User: The target is a DUF1878 domain-containing protein from Bacillaceae.

Target sequence: MKSEQLNKIIEKVVEGIYKDYPEILERFGERGKQKCFEDNEHHFRHLETALNMNNNQFFIDYALWLNNVLTSRGMKTEHLIDNFKRIDQVLLAETDFCNKESYQSMLSEAIEELYNIELI

Starting minibinder: QVSRARVLRIFEQYKADPQGSGFLVALINAAEGGASEEEIKKLSDEQQLEAFRRVVQNPEALERLRERLR

In silico complex, binder last:
């Protein structure tokens, strides 16, 4: 995957998050925006890892593990779900993204598992 | 089937990133039991790599982690 294309995708995701959750900018400033970008780099790296392992479960377990980490720090599962939904929406608009359907399938499954955690 | 070279590259990617290292430790802990995450963190990189190779060879390891996280 080319880093220039990936950076543009992540920029769109981060801008959308900050548009809908401006309180994150107020709380964390520009450093928080940089961390949001880095977190999305991690999401894409784990998607790629799951593909390279031929095992979608690597991404699903990453998502569940990350949710436990974030909620232990006072964040809400719905914020992680929103982030993954935004990645899916930005990828849908990309015509040339390699492995788009596989990434979207993993994102959809992770979102379902995160919803299931909230329902118990 | 995942090659040994690919597994090593992925391990190195996890070790290069604090978040990836945390997830790697959680995987090994779930797969092998007995050792705490703190004990796993103290292992040498070679020891962690061999544990990760066992995780990759054992599909139940990922299922055990998933069950613990639910």
């Amino acid at each position: 995957m080319k880093s220039e294309q990936l950076n543009k995708i992540i920029e769109k995701v981060v801008e959308g998050i900050y548009k809908d959750y401006p309180e994150i900018l107020e709380r964390f400033g520009e450093r928080g925006k940089q961390k949001c970008f880095e977190d999305n780099e991690h999401h894409f790296r784990h998607l790629e890892t799951a593909l390279n392992m031929n095992n979608n479960q690597f991404f699903i377990d990453y998502a569940l593990w990350l949710n436990n980490v974030l909620t232990s720090r006072g964040m809400k599962t719905e914020h992680l779900i929103d982030n993954f939904k935004r990645i899916d929406q930005v990828l849908l608009a990309e015509t040339d993204f390699c492995n788009k359907e596989s990434y979207q399938s993993m994102l959809s499954e992770a979102i379902e598992e995160l919803y299931n955690i909230e329902l118990i | 089937q995942v090659s040994r070279a690919r597994v090593l590259r992925i391990f190195e990617q996890y070790k290069a990133d604090p978040q990836g290292s945390g997830f790697l430790v959680a995987l090994i802990n779930a797969a092998e039991g007995g050792a705490s995450e703190e004990e796993i963190k103290k292992l040498s990189d070679e020891q962690q790599l061999e544990a990760f190779r066992r995780v990759v060879q054992n599909p139940e390891a990922l299922e055990r982690l998933r069950e613990r996280l639910r």

All structures and binding effects here are computed, not measured.

Binder L27 grazes target F58, R66 forms a salt bridge with target E113, and L69 rests on target L64 and W65. Is the L27Y, R66K, L69R mutant stronger, weaker or unchanged?

Reply: Weaker, by prediction, with no reliable placement on the target. Putting a charge against greasy L64 and W65 may contribute. The start remains the working design.

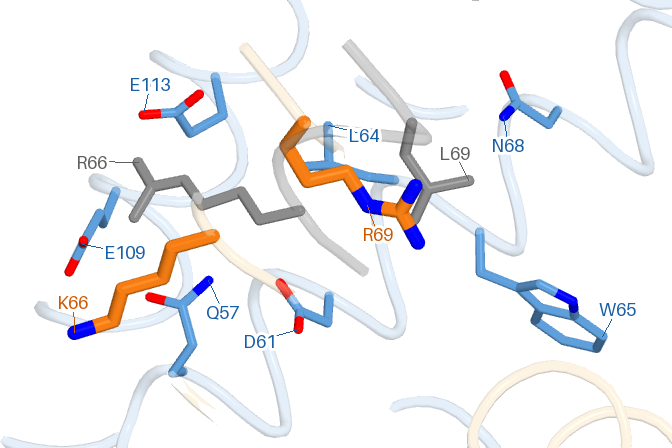
L69R and R66K overlaid on the earlier pose near target L64, W65 and E113, with old side chains gray, new ones orange and target residues blue. These views use one predicted model apiece and draw its polar contacts as dashes; the text goes by what most predictions agree on, which may be fewer bonds.

User: Binder Q13 brushes target T49, A16 has no steady contact, and Q19 lies against target H42 and W65. Are Q13A, A16S and Q19Y harmful or helpful?

Reply: Very helpful in the model, and this becomes the working design. Y19 hydrogen-bonds to target D39 and packs against H42, Y62 and L66, while A13 and S16 skim target R45. The ring plausibly fills a partly aromatic pocket, though its effect isn't isolated.

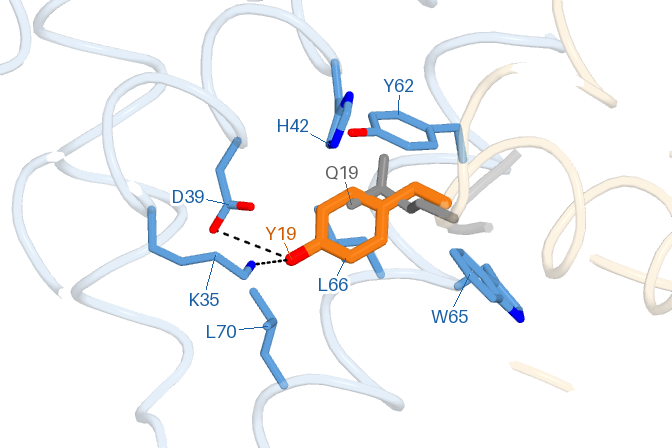
Q19Y among target D39, H42, Y62 and L66.

User: Binder D17, in a loop, hydrogen-bonds to target H42 and H46, while E67 has no steady partner. What happens with D17E and E67R?

Reply: Predicted binding improves greatly, and both carry forward. E17 leans on H42 and bonds to H46, R67 stays free, and binder F23 regains contact with H46. The longer acid may fit better, but the contacts don't explain so large a gain.

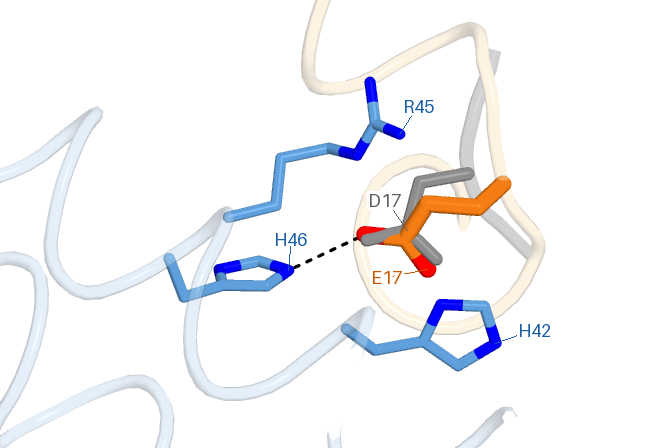
D17E beside target H42, R45 and H46.

User: Binder V2 touches target M53, and L69 covers target L64 and W65. Would V2S with L69R tighten or loosen the grip?

Reply: Loosen it sharply, the prediction says, leaving no dependable pose. Both swap hydrophobic side chains for polar ones, and the recurrence of L69R makes it a suspect.

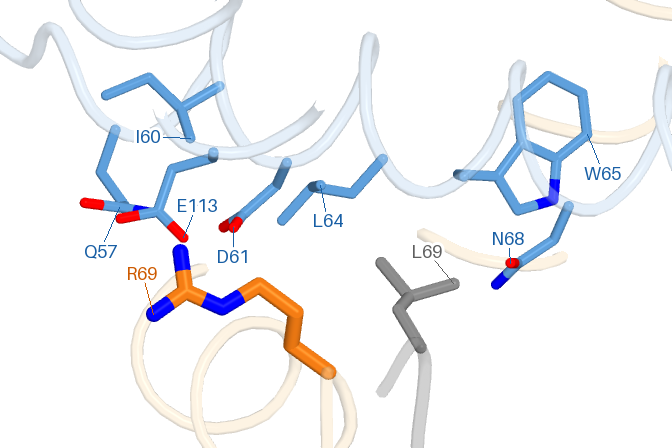
L69R near target L64 and W65.

User: Binder I10 contacts target T49, N52 and M53, S16 skims target R45, and Y19 fills its pocket. Is I10V, S16R, Y19A stronger, weaker or unchanged?

Reply: Computed to be weaker. V10 loses N52, R16 finds no steady partner, and A19 reaches only target H42. Emptying the pocket probably matters.

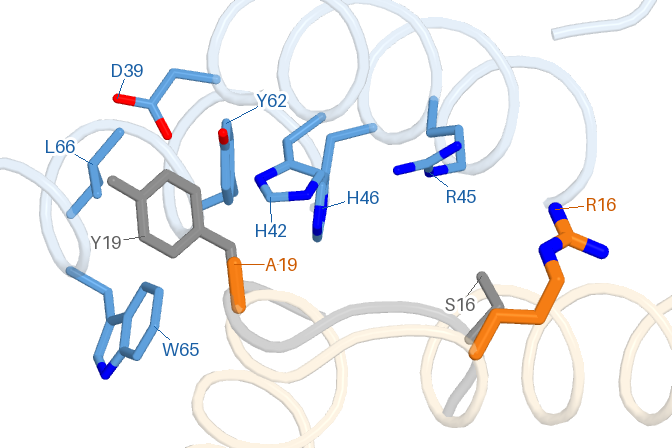
Y19A and S16R near target D39, H42 and R45.

User: Binder R6 lies on target N52, and E17 meets target H42 and H46. Do R6E and E17D harm or help?

Reply: They are predicted to harm considerably. E6 hardly reaches N52, and although D17 bonds to both histidines, binder F23 loses H46. That fits a preference for glutamate at 17, but the charge reversal at 6 could also be responsible.

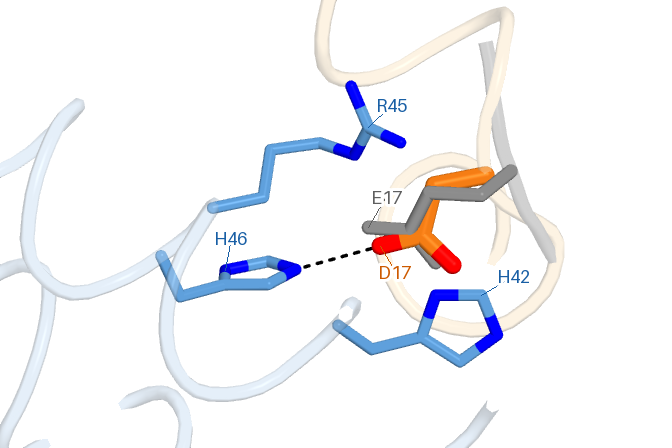
E17D beside target H42, R45 and H46.

User: Binder S16 skims target R45, R66 now engages target Q57 and D61, and L69 covers target L64 and W65. What happens with S16Q, R66L and L69T?

Reply: Modelled binding gets much weaker, and the placement is uncertain. Removing the charge that pairs with D61 while shrinking the leucine may unseat helix 5.

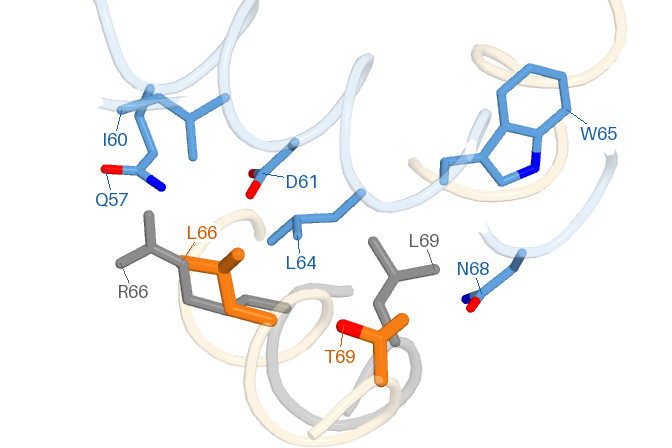
R66L and L69T near target Q57, D61 and W65.

User: Binder I10 contacts target T49, N52 and M53, and L62 sits against target Q57 and F58. Would I10A with L62Q tighten or loosen the grip?

Reply: Tighten it, by prediction, and both join the working design. A10 keeps M53, while Q62 keeps F58 and hydrogen-bonds to target D61. Binder F23 and F52 also reach F58, suggesting closer seating.

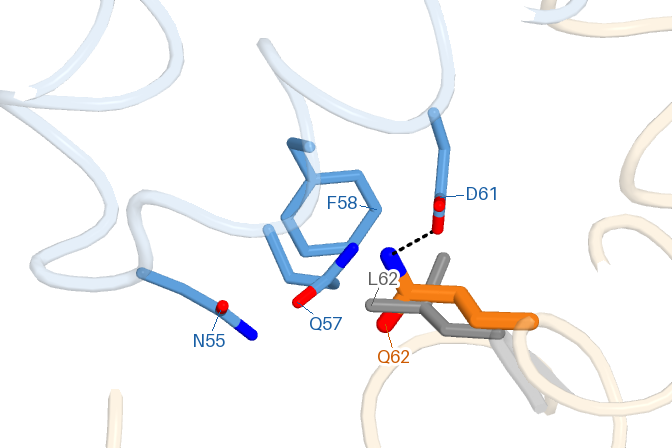
L62Q near target Q57, F58 and D61.

User: Binder Y19 bonds to target D39 in its pocket, and L69 touches target L64, W65 and N68. Is Y19K with L69M stronger, weaker or unchanged?

Reply: Weaker in the model. M69 keeps the same partners, and K19 forms a salt bridge with D39 but loses target Y62. A charge pair apparently cannot replace the ring, though methionine may share the blame.

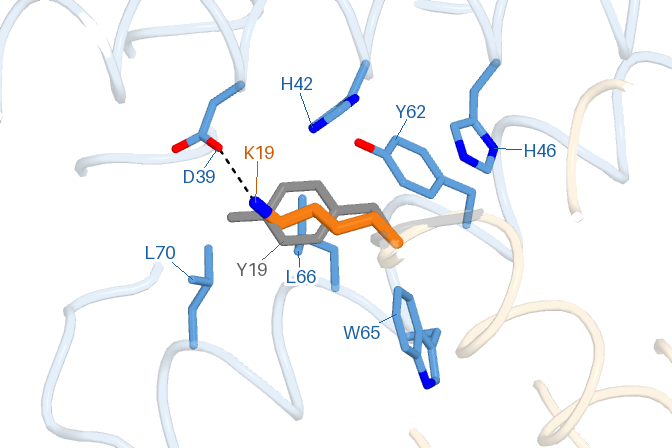
Y19K among target D39, H42, Y62 and W65.

User: Binder E17 bonds to target H46, P18 grazes target H42, and R66 pairs with target D61. Are E17A, P18D and R66K harmful or helpful?

Reply: Very harmful, as computed. A17 loses the hydrogen bond, D18 still only grazes H42, and K66 touches target Q57 without the salt bridge. The shorter side chains at 17 and 66 likely give up useful anchors.

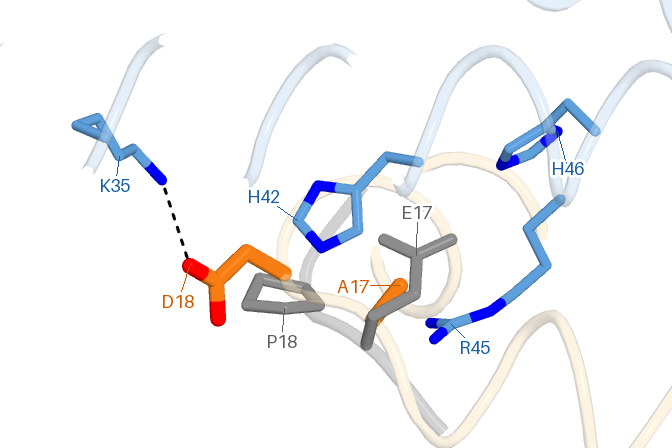
E17A and P18D near target H42, R45 and H46.

User: Binder R6 bonds to the backbone of target N52, and A13 rests on target R45. What happens with R6N and A13H?

Reply: Predicted binding is roughly unchanged, so neither is kept. N6 preserves the backbone bond, and H13 adds target H46 and a bond to T49. Binder S16 loses its bond to R45 and F23 loses H46, perhaps cancelling the gains.

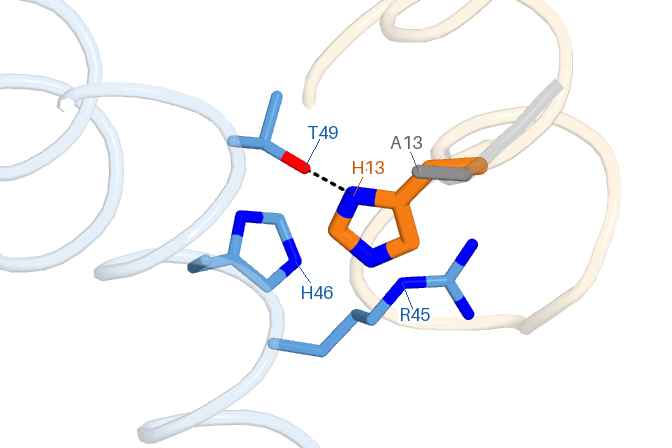
A13H beside target R45, H46 and T49.

User: Binder L27 lies against target F58, and E63 has no steady contact. Would L27Q with E63R tighten or loosen the grip?

Reply: Likely neither, the model suggests, and the working design stands. Q27 still meets F58 and R63 stays free, so both positions seem to tolerate these polar side chains.

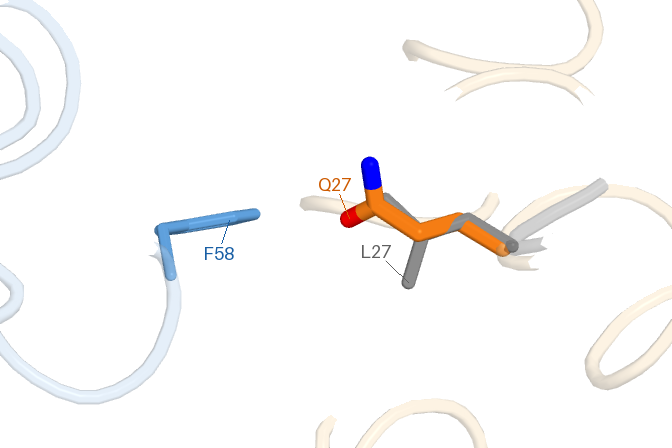
L27Q beside target F58.

User: Binder V56 touches target M53, and Q62 meets target F58 and D61. Is V56Y with Q62Y stronger, weaker or unchanged?

Reply: Much weaker, by prediction. Both tyrosines bond to D61, but binder A10 loses M53 and E17 loses its bond to target H46. The bulky rings may shift the binder off its seat.

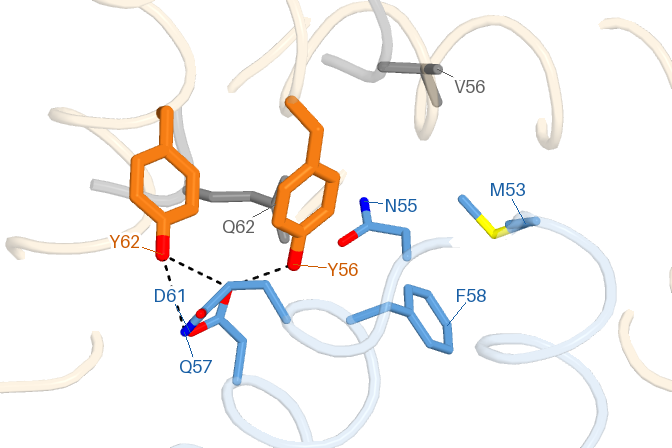
Q62Y and V56Y near target M53, Q57, F58 and D61.

User: Binder R6 bonds to target N52, and F23 nestles among target H46, F58, D61, Y62 and W65. Do R6N and F23R harm or help?

Reply: They harm the modelled complex badly. N6 keeps its bond, while R23 bonds to the F58 backbone but packs only against Y62 and W65. R6N appeared in a neutral mutant, so losing the central ring is the likelier cause.

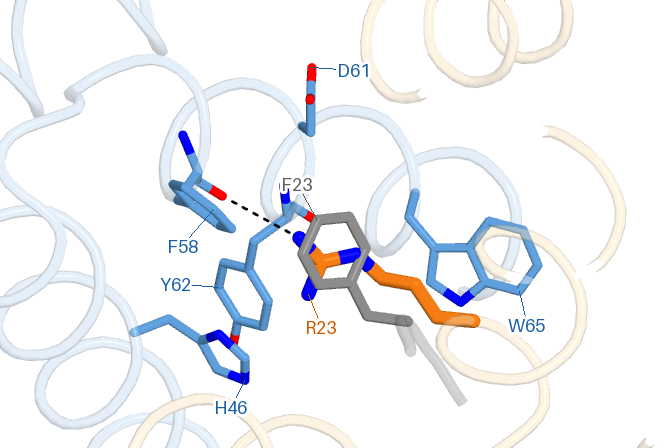
F23R among target H46, F58, Y62 and W65.

User: Binder A10 touches target M53, and Y19 occupies the pocket by target D39. What happens with A10V and Y19V?

Reply: Binding is expected to weaken. V10 adds target T49, but V19 retains only target H42 and W65. Like alanine, valine seems too short for this pocket, although both of those mutants also carry V10.

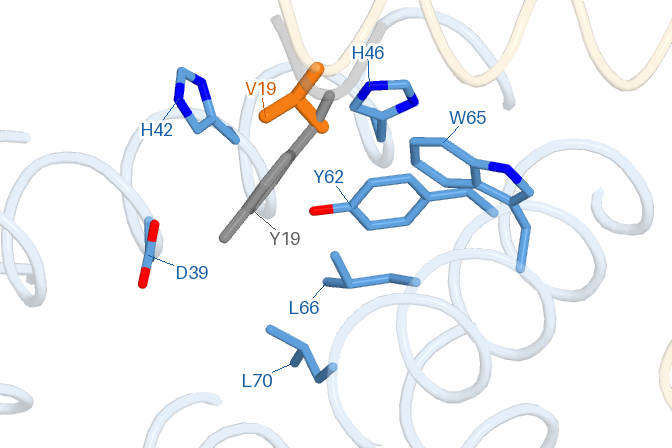
Y19V among target D39, H42, Y62 and W65.

User: Binder F52 contacts target M53 and F58, Q62 meets target F58 and D61, and R70 pairs with target E113. Would F52Y, Q62M and R70H tighten or loosen the grip?

Reply: Loosen it greatly in the prediction, with no trustworthy pose to inspect. Burying a hydroxyl or giving up the polar links to D61 and E113 could each contribute.

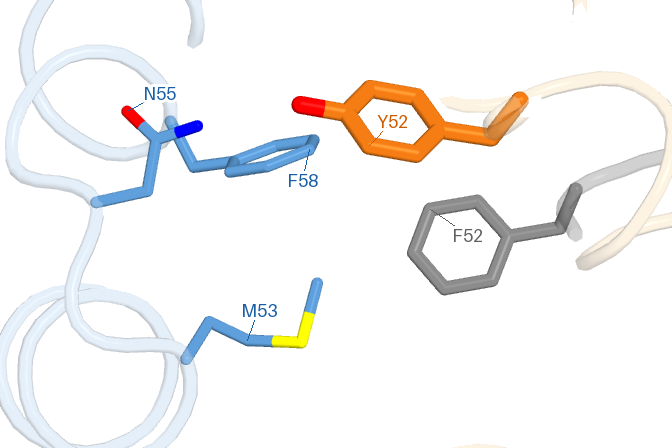
F52Y overlaid on the earlier pose near target M53, N55 and F58.

User: Binder A13 rests on target R45, L27 on target F58, and L69 on target L64, W65 and N68. Is A13E, L27Y, L69F stronger, weaker or unchanged?

Reply: Far weaker, as modelled. E13 only brushes target R45 and T49. The new rings keep the leucines' partners, but binder F23 and Q62 lose F58, and Q62 loses its bond to target D61, possibly through crowding.

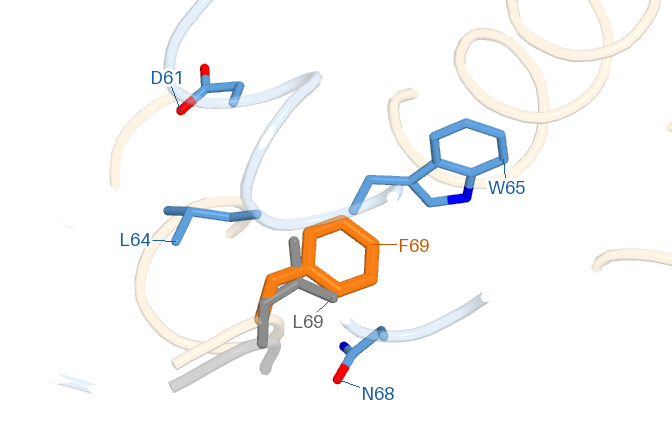
L69F near target L64, W65 and N68.

User: Binder E17 meets target H42 and H46, P18 grazes H42, and G22 skims target W65. Are E17Y, P18S and G22A harmful or helpful?

Reply: Strongly harmful, by prediction. Y17 bonds to target R45 instead of H46, S18 has no steady contact, and A22 presses on W65. Losing the H46 bond or reshaping the start of helix 2 may be the cost.

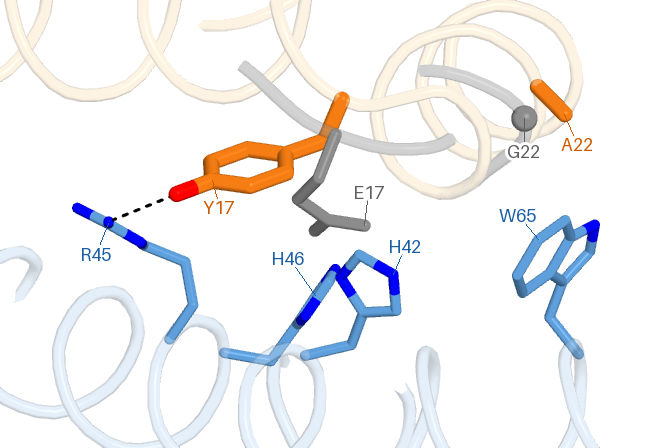
E17Y and G22A near target H42, R45, H46 and W65.

User: Which design comes out best, and what does this target want?

Reply: The best carries I10A, Q13A, A16S, D17E, Q19Y, L62Q and E67R. It is predicted to bind far better than the start, with a confidently modelled interface.

Final sequence: QVSRARVLRAFEAYKSEPYGSGFLVALINAAEGGASEEEIKKLSDEQQLEAFRRVVQNPEAQERLRRRLR

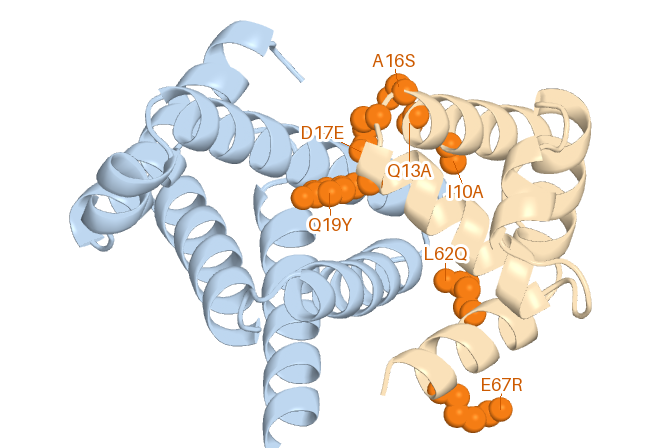
The final complex, with the target pale blue, the binder pale orange and side chains that differ from the start as orange spheres.

The predictions favor an aromatic core on binder helix 2, with Y19 reaching target D39 and F23 lying among the target's rings. Around it, they favor hydrophobic V2, A10, F52 and V56 against target M53, and leucine at 69 against target L64 and W65. The preferred polar links join binder E17 to target H46, binder Q62 and R66 to target D61, and binder R70 to target E113.

They disfavor small residues or lysine at binder position 19, arginine at 23 or 69, replacing glutamate at 17, and tyrosines crowded around target F58. Because every mutant combines mutations, these single-position preferences remain inferences.